# Nanobody design against a clostridial RelE/StbE toxin

The target is a RelE/StbE family addiction module toxin from Clostridia.

Target sequence: MPNIIYTKKAKKSIQSLDIGVKDRVKDGIEKIPFGDIKKLQGYSNLYRLRIGDYRVIYQIEHDTIVIDAVLPRGEAYKGL

Starting nanobody, numbered sequentially along the chain: QVQLVESGGGLVQPGGSLRLSCAASGFTFDSSDMLVLGWFRQAPGQGLEAVAAIISKINFIYYADSVKGRFTISRDNSKNTLYLQMNSLRAEDTAVYYCAAQRIGYDDDSPYEAYWGQGTLVTVSS

Structure prediction before any mutation:
């Protein structure tokens, strides 16, 4: 499993999810870099992983995955 | 047409080694696009397990905890081929191994497409 770090924002987002969604999100994160992944336009080092109606926003720093947020589909990421 | 073809599987004793190859056609590993290239495996009666991956352009390499220190993923761009060197093989490594590739783009509305090989069987048994 890659090294995974969660920001404070990401932890808060995940804690607010229903338990079934939380489990699916956790499973998807553990499979990074595999999955429905796109780069975010306007950023040099941001990616999103789509899991159902949600998107996991993350960065890659060397051998570490930094989870920035979990957003509903259709919500723009504004945190940088 | 994108095609991935695995080879190099077979029967090997515990503690032995195998090298799997995955030859690609229909796109190049040395492209301007960012790619995820990797290996999955499926043991009899089990689901797919991600084994190892490379993200091109950023030198990111992933290994499953069960294979770290024993398996090495690599690629040869001139041959358009992905490799998996498997050392210190164990009975629990017995599985069909699949090569997979996906292109990482920018368009959030673009179809997600991943490409898979047909698999190569690795059997680790005395």
């Amino acid at each position: 499993m890659p090294n995974i770090i969660y920001t404070k924002k990401a932890k808060k987002s995940i804690q607010s999810l229903d338990i079934g969604v939380k489990d699916r999100v956790k499973d998807g994160i553990e499979k990074i870099p595999f999955g429905d992944i796109k780069k975010l336009q306007g950023y040099s080092n941001l990616y999103r992983l789509r899991i159902g109606d949600y998107r996991v926003i993350y960065q890659i720093e060397h051998d570490t995955i930094v989870i920035d947020a979990v957003l509903p589909r259709g919500e723009a990421y504004k945190g940088l | 047409q994108v095609q991935l073809v695995e080879s190099g599987g077979g029967l090997v004793q515990p503690g032995g080694s195998l090298r799997l190859s995955c030859a690609a056609s229909g796109f190049t590993f040395d492209s301007s696009d960012m790619l995820v290239l990797g290996w999955f495996r499926q043991a009899p009666g089990q689901g797919l397990e991600a084994v190892a991956a490379i993200i091109s352009k950023i030198n990111f390499i992933y290994y499953a905890d069960s294979v770290k220190g024993r398996f090495t993923i690599s690629r040869d761009n001139s041959k358009n081929t992905l490799y998996l060197q498997m050392n210190s093989l164990r009975a629990e490594d017995t599985a069909v191994y699949y090569c997979a590739a996906q292109r990482i783009g920018y368009d959030d509305d673009s179809p997600y497409e991943a490409y898979w090989g047909q698999g190569t069987l690795v059997t680790v048994s005395s």

All structures and outcomes here are computed, so they are plausible predictions that no measurement has confirmed.

## The binder loops facing target P33 to Y47

Problem: What happens when the binder's CDR3 takes the substitutions I104D and Y106E?

Solution: Predicted affinity is much lower. In the starting design, binder I104 rests against target I37, K38 and K39, and binder Y106 against target K39 and Q41. The variant has no reliable modelled placement. Acids might seem a good match for lysines, but the original residues probably supply nonpolar packing that carboxylates cannot replace. The starting sequence remains the working design.

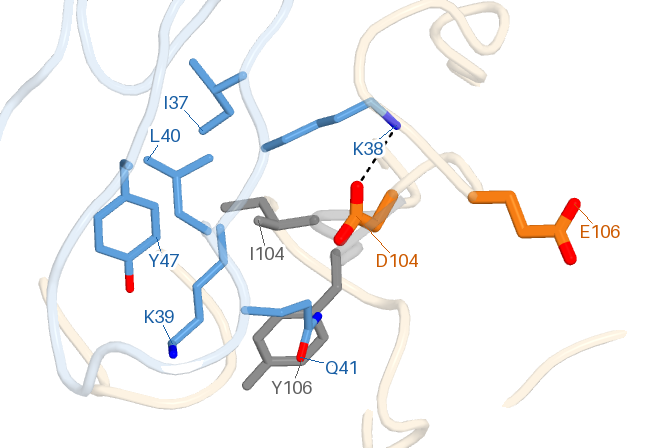
I104D and Y106E near target I37, K38, K39 and Q41, with old side chains in gray, new ones in orange and target residues in blue. Throughout, dashed lines are the polar contacts of just the one model drawn; some don't hold up in repeat predictions, and the text doesn't count them.

Problem: How does M34Q, in CDR1, affect the design?

Solution: This substitution is predicted to be advantageous. Binder M34 lies against target K39 and Y47. Glutamine gives up the K39 contact but stays against Y47 and forms a hydrogen bond to it, while binder Y106 gains contact with target L40. An amide of similar length to methionine plausibly suits both the ring and the hydroxyl of tyrosine. M34Q enters the working design.

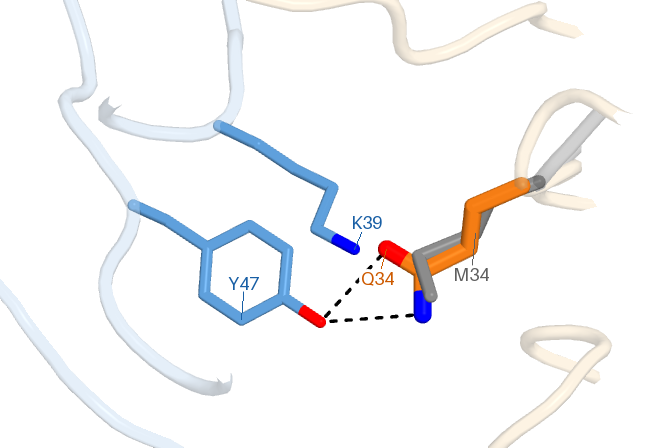
M34Q beside target K39 and Y47.

Problem: What follows from pairing Y62F in CDR2 with I104W in CDR3?

Solution: The pair is predicted to be very damaging and is not kept. Binder Y62 touches target M1 and P2 and hydrogen-bonds to the M1 backbone, while binder I104 now sits among target I37, K38, K39 and Y47. Phenylalanine lacks the hydroxyl, and tryptophan may be too bulky for the isoleucine's space. Without a dependable structure of the variant, either or both could be responsible.

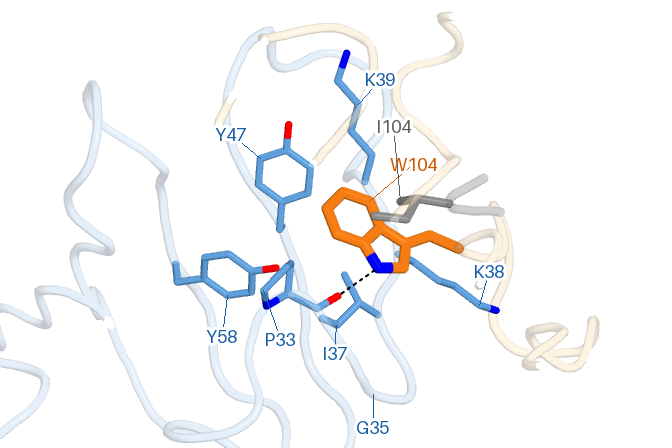
I104W among target I37, K38, K39 and Y47.

Problem: How does a variant with I55Y in CDR2 and G105S in CDR3 fare?

Solution: Its predicted affinity is lower, so the working design stands. Binder I55 contacts target P33, and binder G105 makes a main-chain hydrogen bond with target K39. Tyrosine could crowd the proline, or serine could alter the loop's shape, but the variant's position on the target is too uncertain to tell.

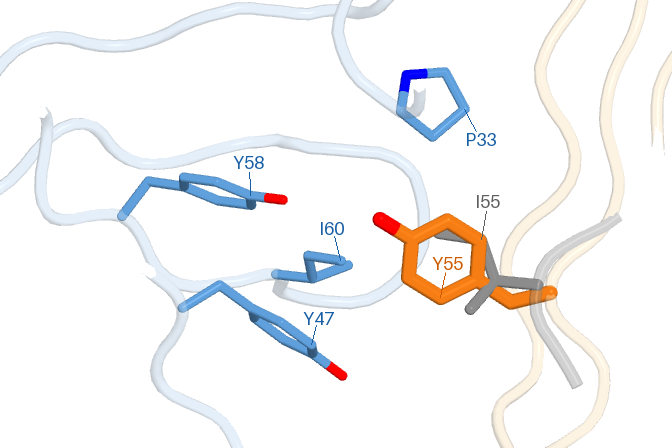
I55Y with target P33, Y47, Y58 and I60.

Problem: What do I104W and Y112E, both in CDR3, do together?

Solution: Predicted affinity is far lower, and both are dropped. Binder Y112 lies over target G35 and D36. Glutamate would remove that ring and bring a negative charge near D36, while tryptophan may again crowd the site beside target I37 and Y47. These are inferences, as no convincing complex emerges.

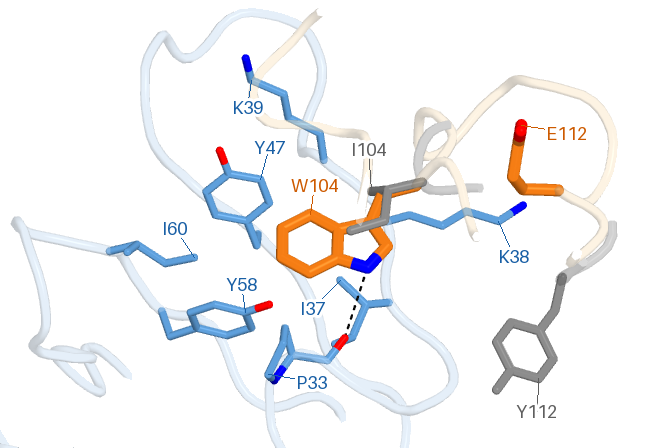
I104W and Y112E with target P33, I37, K38, K39 and Y47.

## Around target F34 and the neighbouring strand

Problem: What is the effect of G38N in CDR1 combined with Q102R in CDR3?

Solution: The combination is predicted to be damaging. Binder G38 only grazes target F34, and binder Q102 hydrogen-bonds to the backbone of target G35. Asparagine may not fit where there was no side chain, and arginine may overshoot the backbone partner. The model cannot place this variant reliably, and the working design is unchanged.

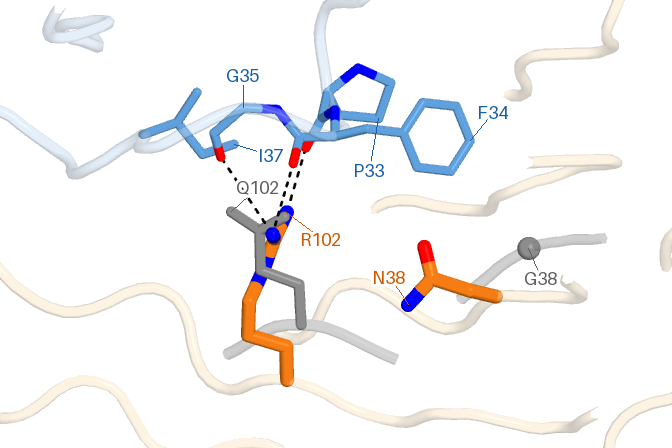
Q102R and G38N near target P33, F34, G35 and I37.

Problem: How does the design respond to G105L and A114I in CDR3?

Solution: Predicted affinity is higher. Binder L105 keeps the main-chain bond to target K39, which therefore does not require glycine. Binder A114 has no consistent target contact, whereas I114 reaches target F34, and binder D108 gains a salt bridge with target K38. Covering more of the phenyl ring may help, although neither substitution is tested alone. Both are carried forward.

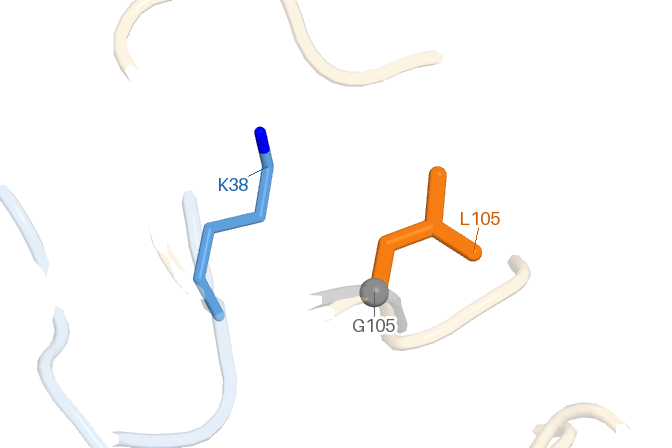
G105L next to target K38.

Problem: What comes of V36S in CDR1 together with S110T in CDR3?

Solution: They are predicted to be advantageous and join the working design. Like valine, binder S36 sits against target P33 and F34, but it also hydrogen-bonds to the P33 backbone. Binder T110 retains serine's backbone and side-chain hydrogen bonds to target K38, and binder A53 picks up contact with P33. The new bond from S36 is a plausible explanation, though threonine may contribute too.

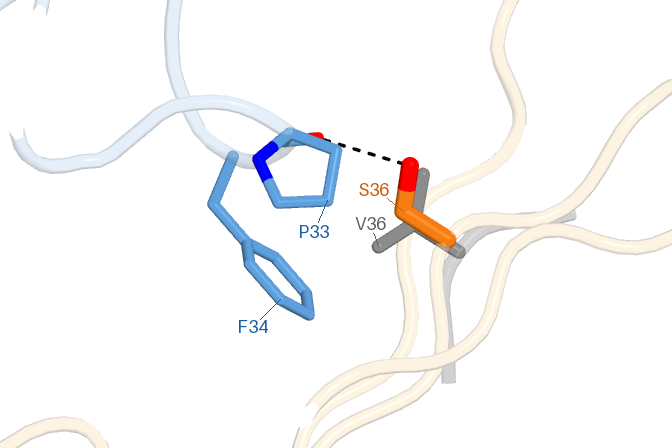
V36S beside target P33 and F34.

Problem: Where do S36L in CDR1 and L105P in CDR3 lead?

Solution: They lead to lower predicted affinity and are set aside. Binder L36 still touches target P33 and F34 but loses the backbone hydrogen bond. Binder P105 keeps the main-chain bond with target K39 and touches K38. Packing also shifts: binder A50, A53 and Y62 gain contact with target F34, binder A100 and Q102 lose it, and A53 leaves P33. The lost bond, the repacking or proline's rigidity could each matter.

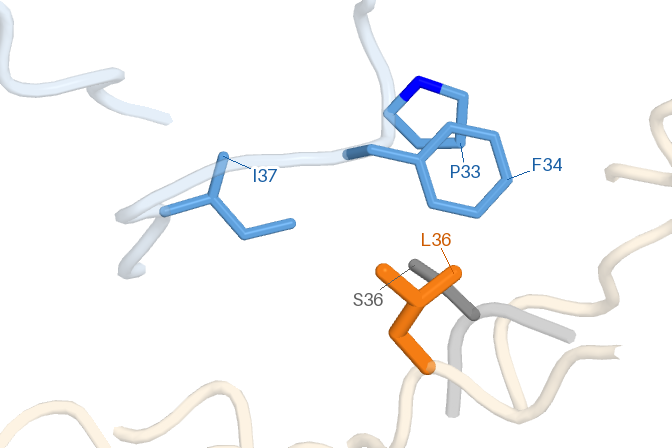
S36L with target P33, F34 and I37.

Problem: What if CDR3 carries I104F and Y112R?

Solution: This variant is predicted to be severely damaging, and it is not adopted. Arginine might be expected to pair with target D36, but it removes the ring lying over target G35 and D36. Phenylalanine puts a rigid ring where isoleucine fits against target I37 to K39 and Y47. Poor shape matching is a reasonable guess, with no trustworthy complex to confirm it.

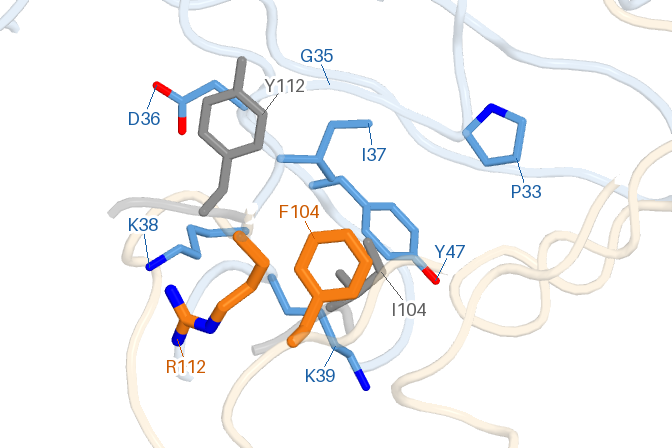
I104F and Y112R overlaid on the earlier design's pose, near target G35, D36, I37, K39 and Y47.

Problem: What does the single CDR3 substitution Y106D do?

Solution: It is predicted to be tolerated, with about the same result as the working design. Binder Y106 touches target K39, L40 and Q41. Aspartate loses L40 but keeps the others and adds a backbone hydrogen bond with Q41. Nearby, binder D107 trades its packing against target K38 and its main-chain bond with K39 for a backbone bond to K38, and binder D108 takes over its salt bridge to target R48. Gains and losses seem to cancel, and Y106 stays.

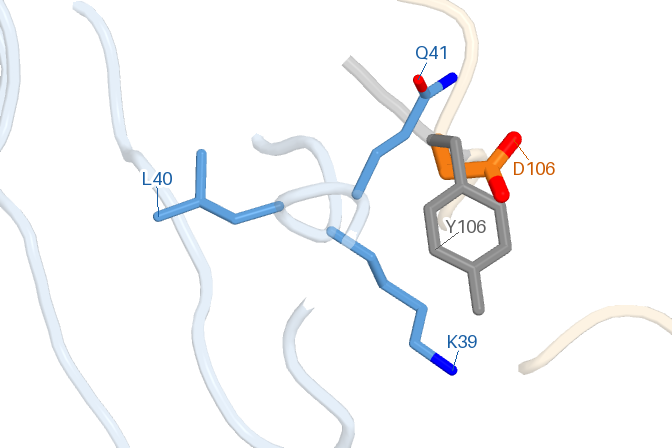
Y106D beside target K39, L40 and Q41.

## The CDR2 patch and the contacts at target G35

Problem: How does F60E, in CDR2, turn out?

Solution: Predicted affinity is much lower, and the binder no longer has a well-defined modelled position. Binder F60 nestles among target P33, I60, D63 and I65. Glutamate would put a charge into a largely hydrophobic patch, next to an aspartate that could repel it. The working design keeps F60.

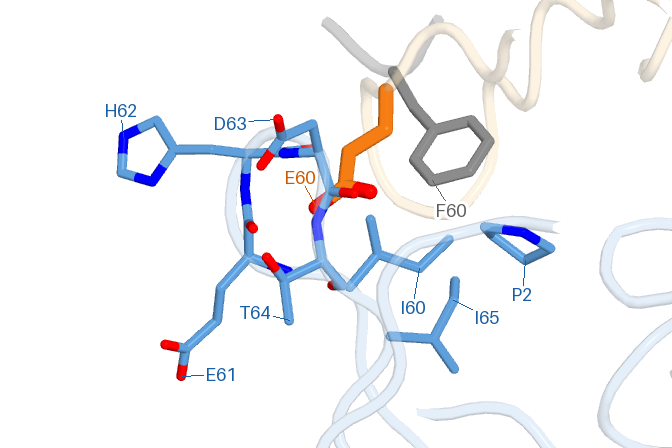
F60E superimposed on the earlier design's pose, near target I60, D63 and I65.

Problem: What results from making Q102Y, I104W and D107M together in CDR3?

Solution: The set is predicted to be highly damaging and is discarded. Binder Q102 touches target F34 and bonds to the G35 backbone, and binder I104 fits beside target I37 and Y47. Binder D107 contacts target K38 and L40, bonds to the K39 main chain and forms a salt bridge with R48. Added bulk and lost polar partners could all contribute, but the variant's contacts cannot be modelled with confidence.

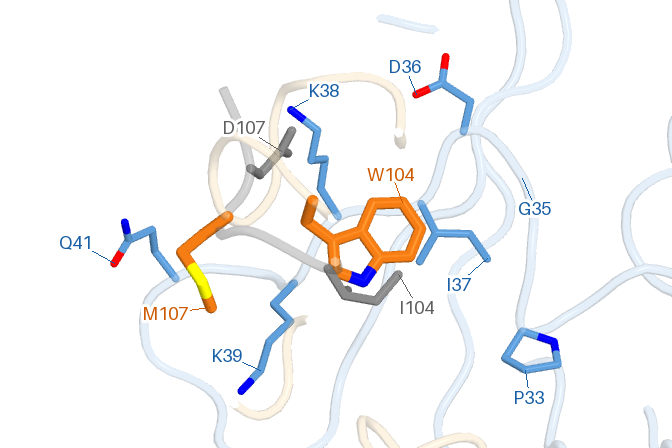
I104W and D107M placed on the earlier design's pose, with target I37, K38, K39 and Q41.

Problem: How do the CDR3 substitutions Q102E and T110S affect the design?

Solution: Predicted affinity is far lower, with no clear binding arrangement, and neither is retained. T110S restores a serine that earlier made the same bonds to target K38. Glutamate at binder position 102 keeps glutamine's shape but cannot donate a hydrogen bond to the backbone of target G35. That makes Q102E the likelier cause, though this variant does not isolate it.

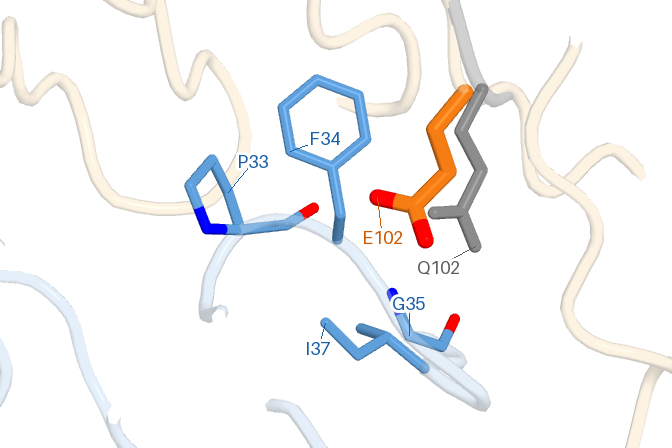
Q102E overlaid on the earlier design's pose, beside target F34 and G35.

Problem: What happens with A53K, I58V and N59D, all in CDR2?

Solution: Together they give higher predicted affinity. Binder A53 touches only target P33, whereas K53 lies along P33 and F34 and hydrogen-bonds to the backbones of target E30 and I32. Lysine's nonpolar stem and charged tip seem to suit those rings and carbonyls. Binder V58 preserves the contact with target I60. Binder N59 merely brushes target H62, while D59 hydrogen-bonds to it, despite sitting near the like charge of target D63. Binder I61 also gains a backbone bond to D63. The contributions cannot be separated, and all three enter the working design.

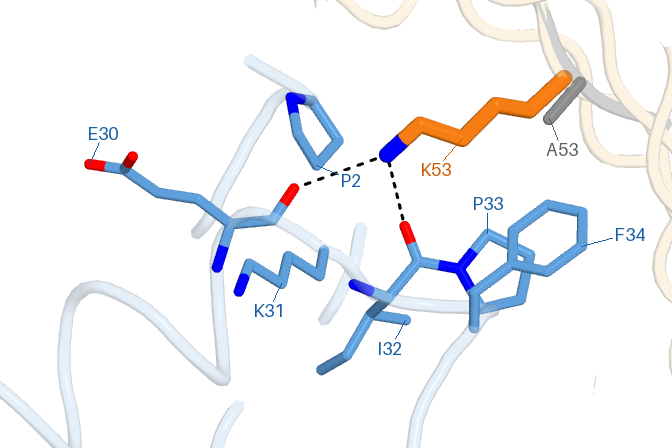
A53K with target E30, I32, P33 and F34.

Problem: What is the effect of Q102V in CDR3?

Solution: On its own, this substitution is predicted to be very damaging. Binder Q102 rests against target F34 while bonding to the G35 backbone. Valine is shorter, branched and has no side-chain donor, so it probably cannot fill both roles. The model finds no reliable fit, and Q102 remains.

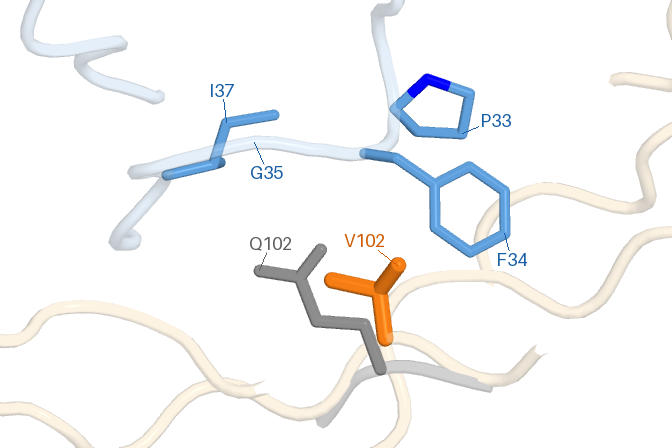
Q102V set on the earlier design's pose, near target P33, F34 and G35.

## The interface as a whole

The best design carries M34Q, V36S, A53K, I58V, N59D, G105L, S110T and A114I. Its predicted affinity is much higher than that of the starting design, and its interface is modelled with confidence.

Final sequence: QVQLVESGGGLVQPGGSLRLSCAASGFTFDSSDQLSLGWFRQAPGQGLEAVAKIISKVDFIYYADSVKGRFTISRDNSKNTLYLQMNSLRAEDTAVYYCAAQRILYDDDTPYEIYWGQGTLVTVSS

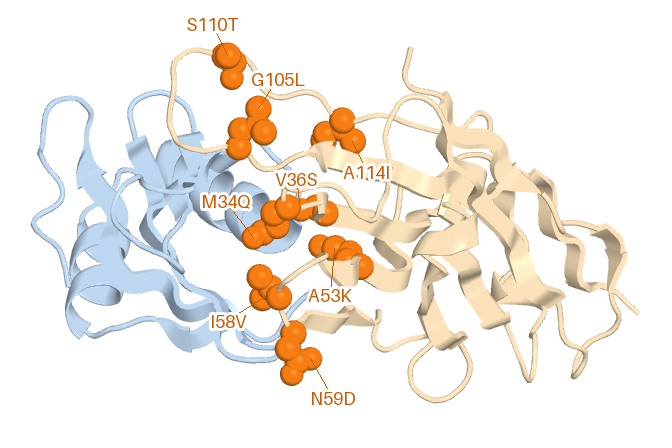
The final complex, with the target in pale blue, the binder in pale orange and side chains that differ from the start as orange spheres.

The predictions favor a binder that surrounds target P33 and F34 with nonpolar surface, here including binder F40, I55, A100 and I114, while hydrogen-bonding to the nearby target backbone. Those bonds come from a small hydroxyl at binder position 36, a lysine at 53 and a glutamine at 102. Binder position 60 appears to need a hydrophobic group such as phenylalanine against target I60 and I65, and position 104 a compact aliphatic one against target I37 to K39. An amide at binder position 34 suits target Y47. There is more freedom at binder position 105, which bonds through its main chain, and at 106, which accepts tyrosine or aspartate.

The predictions argue against an acid at binder position 60 and against replacing Q102. They also disfavor aromatic or acidic residues at 104 and charged replacements for binder Y112, although those appear only alongside other substitutions.